# Side-chain swaps in a minibinder for a Pontibacillus IDEAL domain protein

The starting design was a 63-residue minibinder with three helices, set against an IDEAL domain-containing protein from Pontibacillus. Its first helix lay along a helical part of the target, its third rested against the target's strands, and the middle helix spanned both surfaces. All structures and binding effects described here were computed, not measured.

Target sequence: MLSVRMLKPFYVKHETTCIRIMLAYQYFSIHFGDDLYQFIPIEGREIVVNRKTKRITNIEDILVFQKGKHMMQISMQELMDLPDFLTHVNSIASRYLDPKSLRKMDQIIYYLERENALRLIDNALDERDKPTFLTLSSYFNQHFH

Starting binder: NFPLSIEDAKRQKREAKKMLKKLNGDDMDDDDADTEVRDILAEVFRNYFGLSDDEIFDVLERI

The predicted pose of the binder on its target:
């Protein structure tokens, strides 16, 4: 009997029409009978969910799982037949489609990119690189506050 | 796009986690925080530093 032992995203990639749940071996494992298999990213490595329909769209992708020398290939379609798999995916999707989470993420991204630009400006000053300083300062004033 | 060193990536990880903790308070589970930090870093690495998906995976696994 096939069941999900653990499914967490490694990270989630946000696109206009979908989200992509990126998978890593540390965060995805299944039971096959009494045996524990770990996901390995040698073929498919993502679950793609449409924002509007909330359905998984990469149904023909093959995911590979390993226990020692034994490998098991399971299609996304076969995983979708498991109620516990769909429960995990729906839980992840509902979290990452929440506008509050997206706003907080955007706020931190803005902060990091601003700090990155400031460090480059400071380095251009330290190196007395006037053309780079002027270019970076113009970019900074255009994109940040 | 700008080169990204592992030290710069680790610094950004620490800053992102600090900022995330500030915005959410102390009630966030550590595993959930780590996932959200990776989401944030992946976006910065892609858009600001121009990394490919494979390069992003490699950096995130090393830090």
């Amino acid at each position: 009997m096939l069941s999900v032992r653990m499914l967490k995203p490694f990270y989630v990639k946000h696109e206009t029409t979908c989200i992509r749940i990126m998978l890593a071996y540390q965060y995805f494992s299944i039971h096959f009978g009494d045996d524990l298999y770990q996901f390995i990213p040698i073929e498919g490595r993502e679950i793609v969910v449409n924002r509007k329909t909330k359905r998984i769209t990469n149904i023909e992708d093959i995911l590979v799982f390993q226990k020692g020398k034994h490998m098991m290939q399971i299609s996304m379609q076969e995983l979708m037949d498991l109620p516990d798999f769909l429960t995990h995916v729906n839980s992840i999707a509902s979290r990452y489609l929440d506008p509050k989470s997206l706003r907080k993420m955007d706020q931190i991204i803005y902060y990091l990119e601003r700090e990155n630009a400031l460090r480059l400006i400071d380095n251009a000053l330290d190196e007395r690189d006037k053309p780079t300083f002027l270019t970076l300062s113009s970019y900074f004033n255009q994109h940040f506050h | 796009n700008f080169p990204l060193s592992i030290e710069d990536a680790k610094r950004q990880k620490r800053e992102a986690k600090k900022m995330l903790k500030k915005l959410n308070g102390d009630d966030m589970d550590d595993d959930d925080a780590d996932t959200e930090v990776r989401d944030i870093l992946a976006e910065v690495f892609r858009n600001y530093f121009g990394l490919s998906d494979d390069e992003i995976f490699d950096v995130l696994e090393r830090i």

In the middle of the interface, binder I40 and V44 met a hydrophobic strip formed by target M105, I108, I109 and L112. Binder I56, F57 and L60 gathered around target F10 and Y11. Each design below was built from and compared with the reference, meaning the best design up to that point.

## D53N

D53N ranked about level with the starting design, which remained the reference. The aspartate had formed a salt bridge with target K13, whereas neutral asparagine only grazed target Y11. That ion pair apparently contributed little.

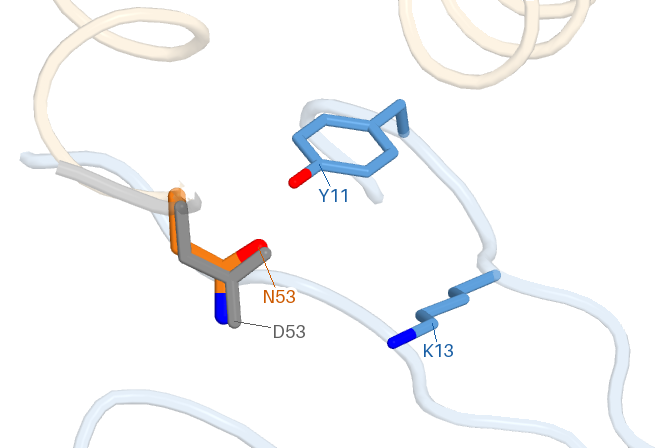
D53N near target Y11 and K13, with the old side chain in gray, the new one in orange and target residues in blue. Throughout, dashed lines are the polar contacts of just the one model drawn; the text counts only contacts that most of the models share.

## R11D

R11D was predicted to diminish binding. Binder R11 had rested against target R119, so replacing one of two neighboring positive charges with a negative one might seem attractive. But the much shorter aspartate made no lasting target contact, suggesting that charge matching is little use without reach.

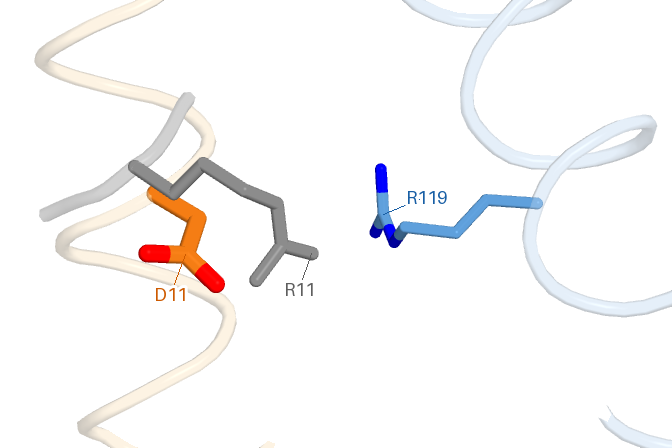
The R11D swap beside target R119.

## E36M

E36M ranked better and became the reference. Glutamate's salt bridge with target R95 gave way to a methionine contact with target M105, and binder L23 gained contact with target K104. A flexible, uncharged chain may have suited this edge of the hydrophobic strip better than an acid did.

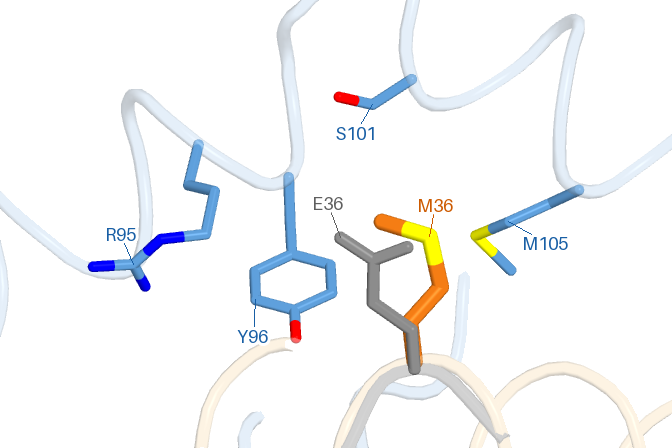
E36M with target R95, Y96, S101 and M105.

## I56M

I56M left the ranking essentially unchanged and was not kept. Both side chains leaned on target Y11, whose ring seemed to accept either a branched or an unbranched hydrophobic partner.

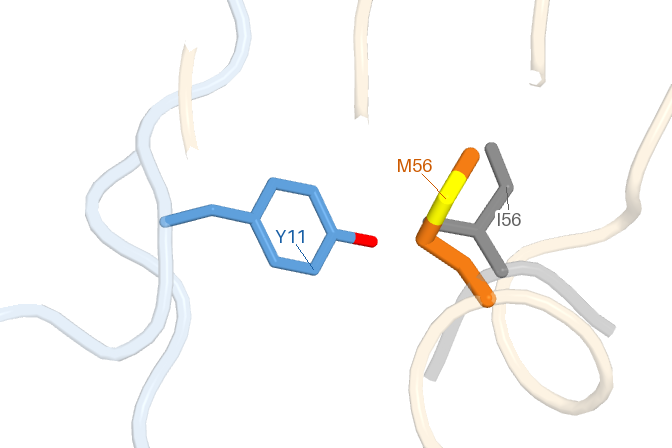
I56M next to target Y11.

## E15F/D39I

Together, E15F/D39I made no real difference to predicted binding, so the reference stood. Phenylalanine settled against target Y111, L112 and E115, where glutamate had hardly made contact. Isoleucine kept the neighbors of binder D39 but lost its hydrogen bond to the target's V12 backbone. A gain and a loss may have canceled, though neither swap was tested alone.

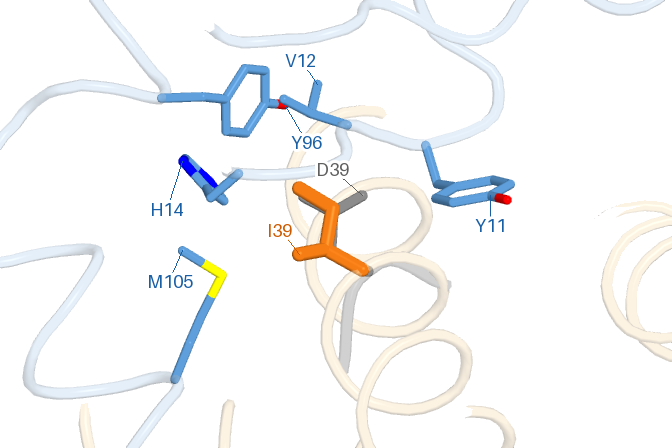
D39I among target Y11, V12, Y96 and M105.

## R11M/Q12H

R11M/Q12H ranked far worse. Methionine still touched target R119, now without the like charge, while histidine lay against target N116 without the hydrogen bond glutamine had made. Losing that bond may have mattered, but these modest contact changes did not fully explain so large a drop.

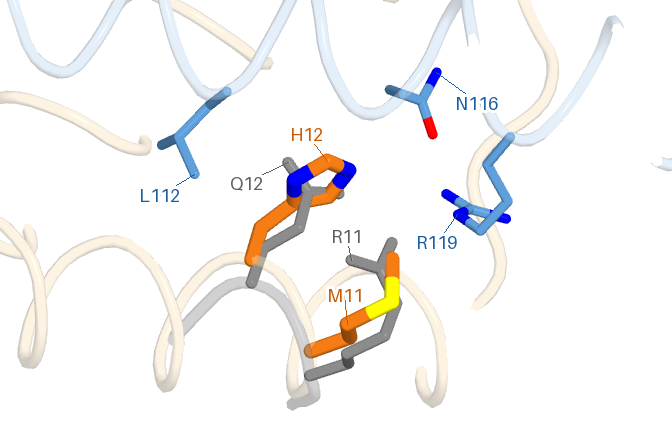
R11M/Q12H facing target L112, N116 and R119.

## V44Y/L60G

Predicted binding fell with V44Y/L60G. Tyrosine retained valine's contacts and added a hydrogen bond to the target's L112 backbone, but binder I40 lost touch with target I109. Glycine removed the side chain that had covered target F10 and Y11. Crowding at one site, lost packing at the other, or both could have been responsible.

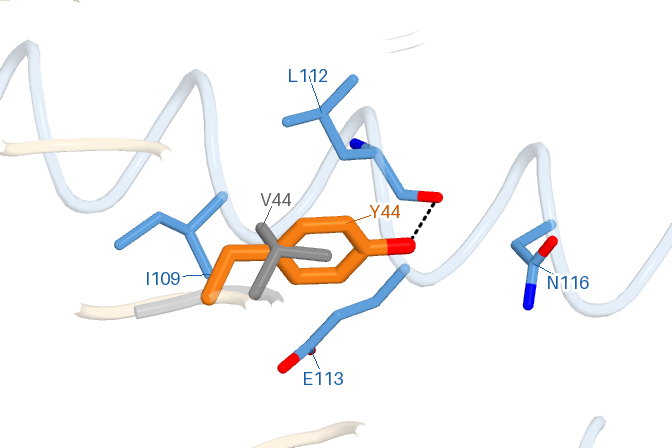
V44Y against target I109, L112, E113 and N116.

## L60R

The L60R design ranked worse. Arginine hydrogen-bonded to target Y27 and the F10 backbone, but gave up leucine's contact with target Y11. Binder R38 also stopped packing against target F10, and binder D31 lost its salt bridge to target K8. The new bonds apparently did not repay the disruption.

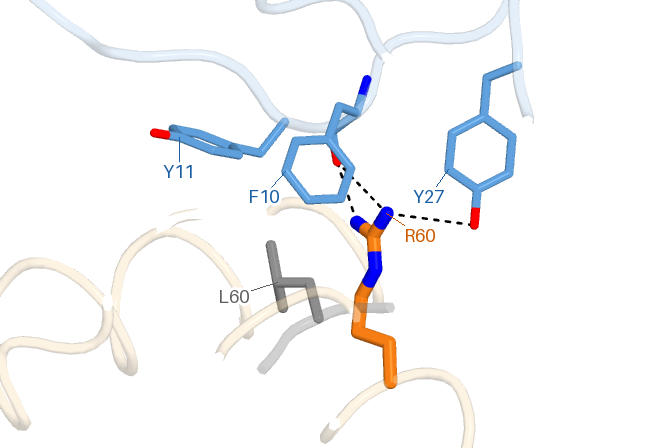
L60R beside target F10, Y11 and Y27.

## V44K

V44K was predicted to weaken binding. Lysine kept valine's contacts with target I109, L112 and E113 and added a salt bridge to E113, while the hydrogen bond from binder Q12 to target N116 disappeared. A long, charged chain probably fitted this partly hydrophobic spot less well than compact valine.

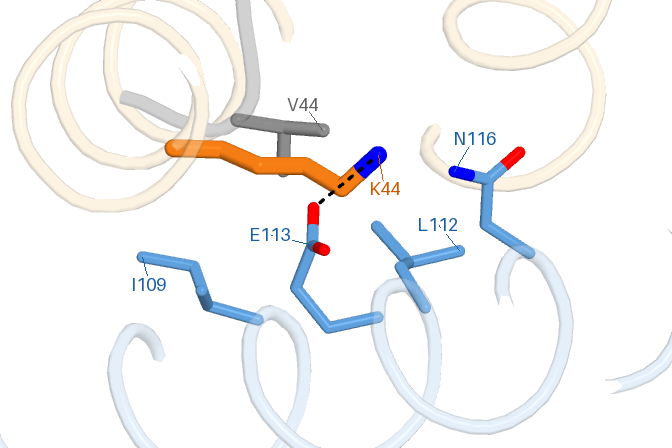
V44K with target I109, L112, E113 and N116.

## R38Y

With R38Y, the design ranked worse. Arginine had lain against target F10 and Y27, hydrogen-bonding both to the F10 backbone and to Y27. Tyrosine preserved only the packing against F10, suggesting that an aromatic ring could not replace that polar network.

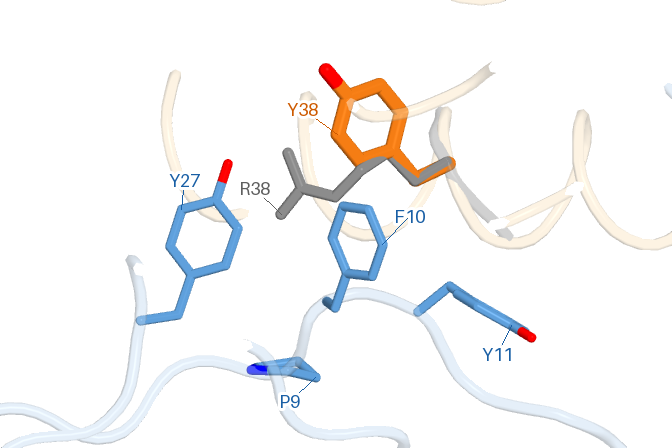
R38Y near target P9, F10, Y11 and Y27.

## T35M/R38L

The pair T35M/R38L diminished predicted binding. Methionine stayed against target P9 but lost threonine's hydrogen bond to that residue's backbone, along with its contact with target Y96. Leucine merely brushed target F10 and Y11. Both swaps removed hydrogen-bond donors, and their costs could not be separated.

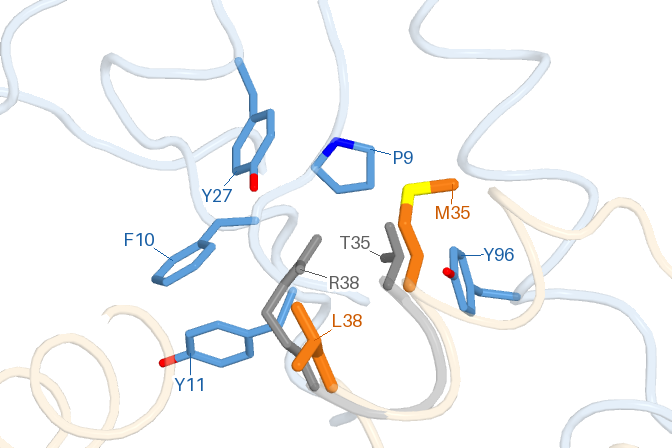
T35M/R38L with target P9, F10, Y11, Y27 and Y96.

## R38Q

R38Q ranked below the reference. Glutamine can donate hydrogen bonds, yet it reproduced none of arginine's and only skimmed target F10 and Y11. It was probably too short to reach the same partners.

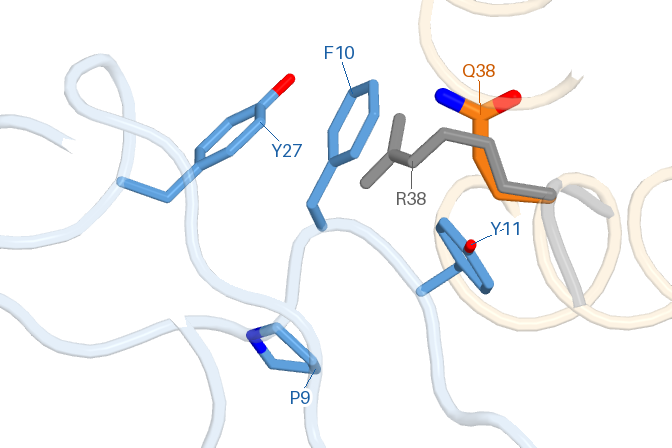
R38Q alongside target P9, F10, Y11 and Y27.

## R38K/V44F

R38K/V44F was expected to diminish binding. Lysine kept the hydrogen bond to target Y27 but not the one to the F10 backbone. Phenylalanine lost valine's contact with target I109, and binder Q12 and Y48 lost hydrogen bonds to the target. Either an incomplete arginine substitute or an oversized ring could explain the result.

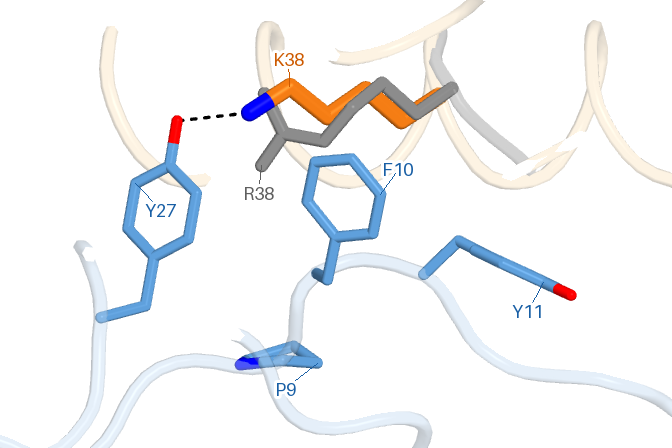
R38K facing target P9, F10, Y11 and Y27.

## R38E

The charge reversal R38E ranked worse. Glutamate made only glancing contact with target F10, Y11 and Y27. Its carboxylate cannot donate hydrogen bonds as arginine does, and like every other replacement tried here, it lacked the bond to the target's F10 backbone.

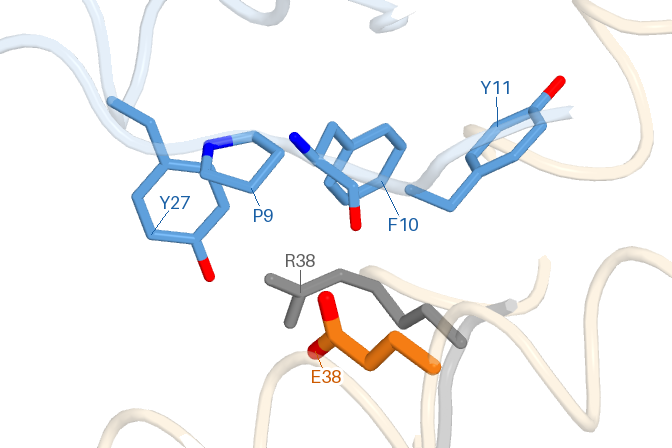
R38E near target P9, F10, Y11 and Y27.

## R11L/A16L

Predicted binding dropped sharply with R11L/A16L. Binder L11 had no stable partner in place of target R119. Binder L16 pressed against target L112, which alanine had scarcely reached, and the bond from binder Q12 to target N116 was lost. Every design lacking R11 fared worse, although added bulk at position 16 may have contributed here.

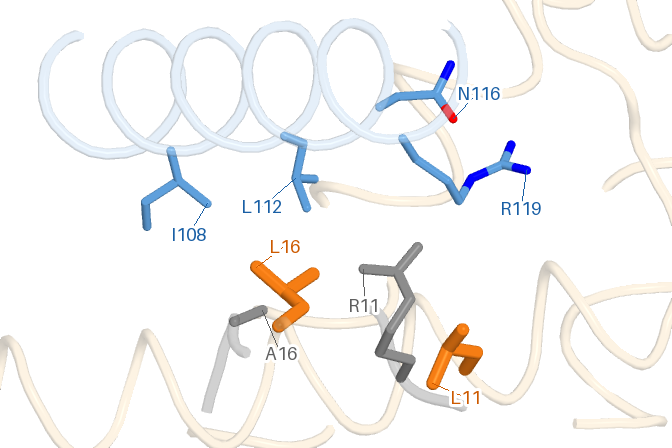
R11L/A16L with target I108, L112, N116 and R119.

## Y48Q

Y48Q was predicted to boost binding and joined E36M in the reference. Tyrosine had touched target E113, N116, A117 and L120, with a hydrogen bond to the A117 backbone. Glutamine instead bonded to target N116, Y139 and the E113 backbone, while binder F2 gained contacts with target N116, A117 and Y139. The smaller amide, both donor and acceptor, seemed to satisfy these polar groups while leaving room for F2.

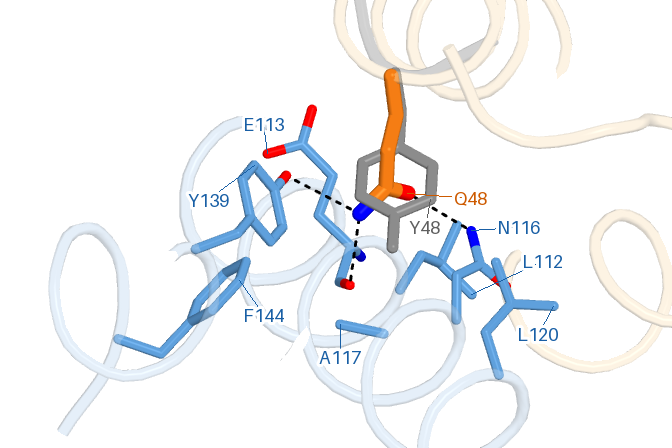
Y48Q among target E113, N116, A117, L120 and Y139.

## M36R/D39S

M36R/D39S ranked better, and both swaps were carried forward. In the reference, methionine had touched target Y96 and S101. Arginine stayed against Y96 and added hydrogen bonds to target S101 and the R95 backbone. Serine made fewer contacts than aspartate but kept the bond to the target's V12 backbone, and binder D32 gained one to target Y96. The richer polar network plausibly helped, though neither swap could be credited alone.

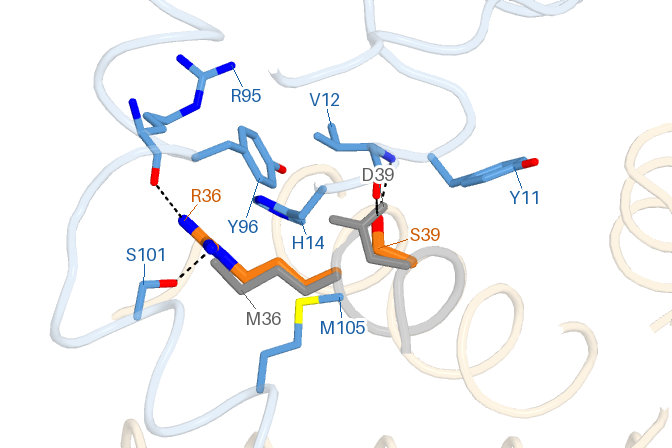
M36R/D39S with target V12, R95, Y96, S101 and M105.

## F2K

F2K ranked about the same and was not adopted. Phenylalanine had touched target N116, A117, L120, L136 and Y139, of which lysine kept only L120. Binder Q48 also lost its bond to target Y139. The contacts did not explain why this cost so little.

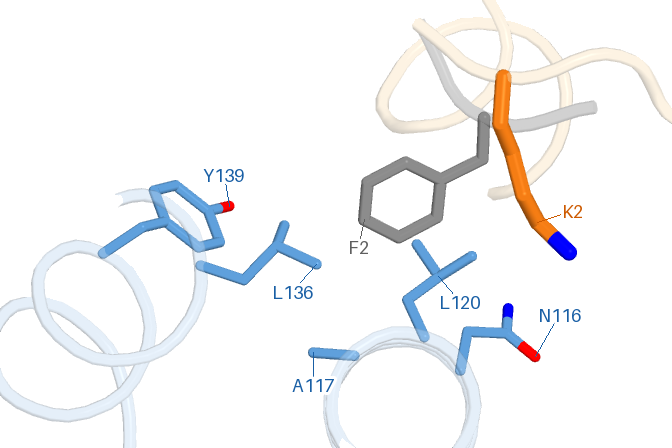
F2K beside target N116, A117, L120, L136 and Y139.

## D54Q

Predicted binding held steady with D54Q, leaving the reference in place. A salt bridge to target R45 became a hydrogen bond to the same residue, so a neutral polar partner appeared sufficient.

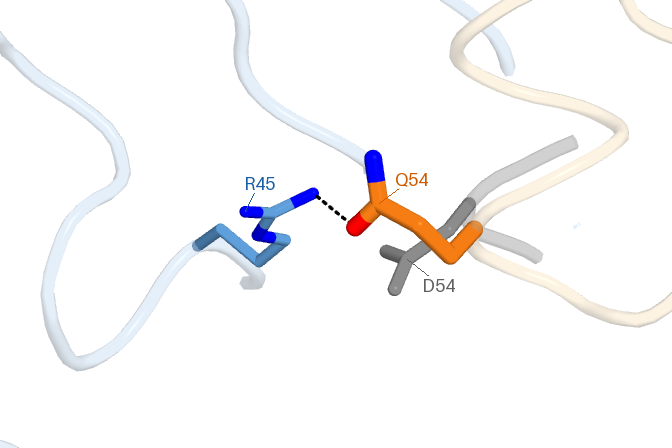
D54Q next to target R45.

## E36R/D39S/Y48Q in the full complex

The best design overall differed from the start by E36R/D39S/Y48Q, with position 36 having passed through methionine. It ranked far better than the starting design, and its interface was predicted with confidence.

Final binder: NFPLSIEDAKRQKREAKKMLKKLNGDDMDDDDADTRVRSILAEVFRNQFGLSDDEIFDVLERI

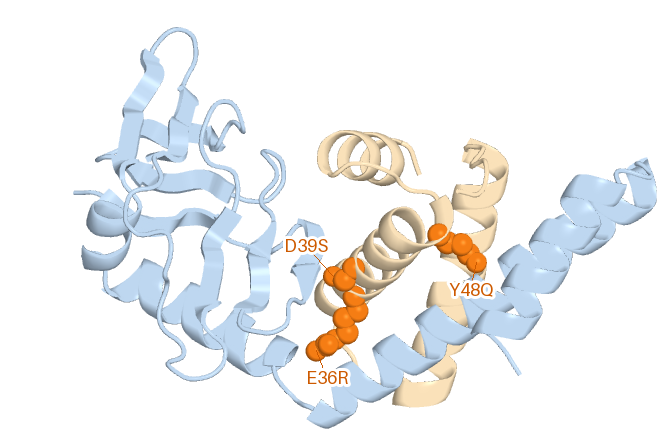
The final complex, with the target in pale blue, the binder in pale orange and side chains that differ from the start as orange spheres.

## What this target wants from a binder

Along the target's P9–V12 stretch, the predictions favored side chains that hydrogen-bond to the backbone, supplied by binder T35, R38 and S39. The case for arginine at 38 was strongest, since every design replacing it ranked worse. Nearby, target F10 and Y11 were covered by hydrophobic binder residues at 56, 57 and 60, with leucine preferred to arginine at 60.

On the target's helical surface, the favored designs kept a compact hydrophobic center at binder I40 and V44, flanked by polar contacts. These came from arginine at 36, paired with serine at 39, on one side, and from R11, Q12 and Q48 around target N116 and R119 on the other. Binder positions 2, 53, 54 and 56 each tolerated the one swap tried.

The predictions argued against replacing binder R38, enlarging V44, or removing R11 simply because it sat near a like charge. They also gave no reward for a new salt bridge or hydrogen bond in itself, as several designs gained one, lost neighboring contacts and ranked worse.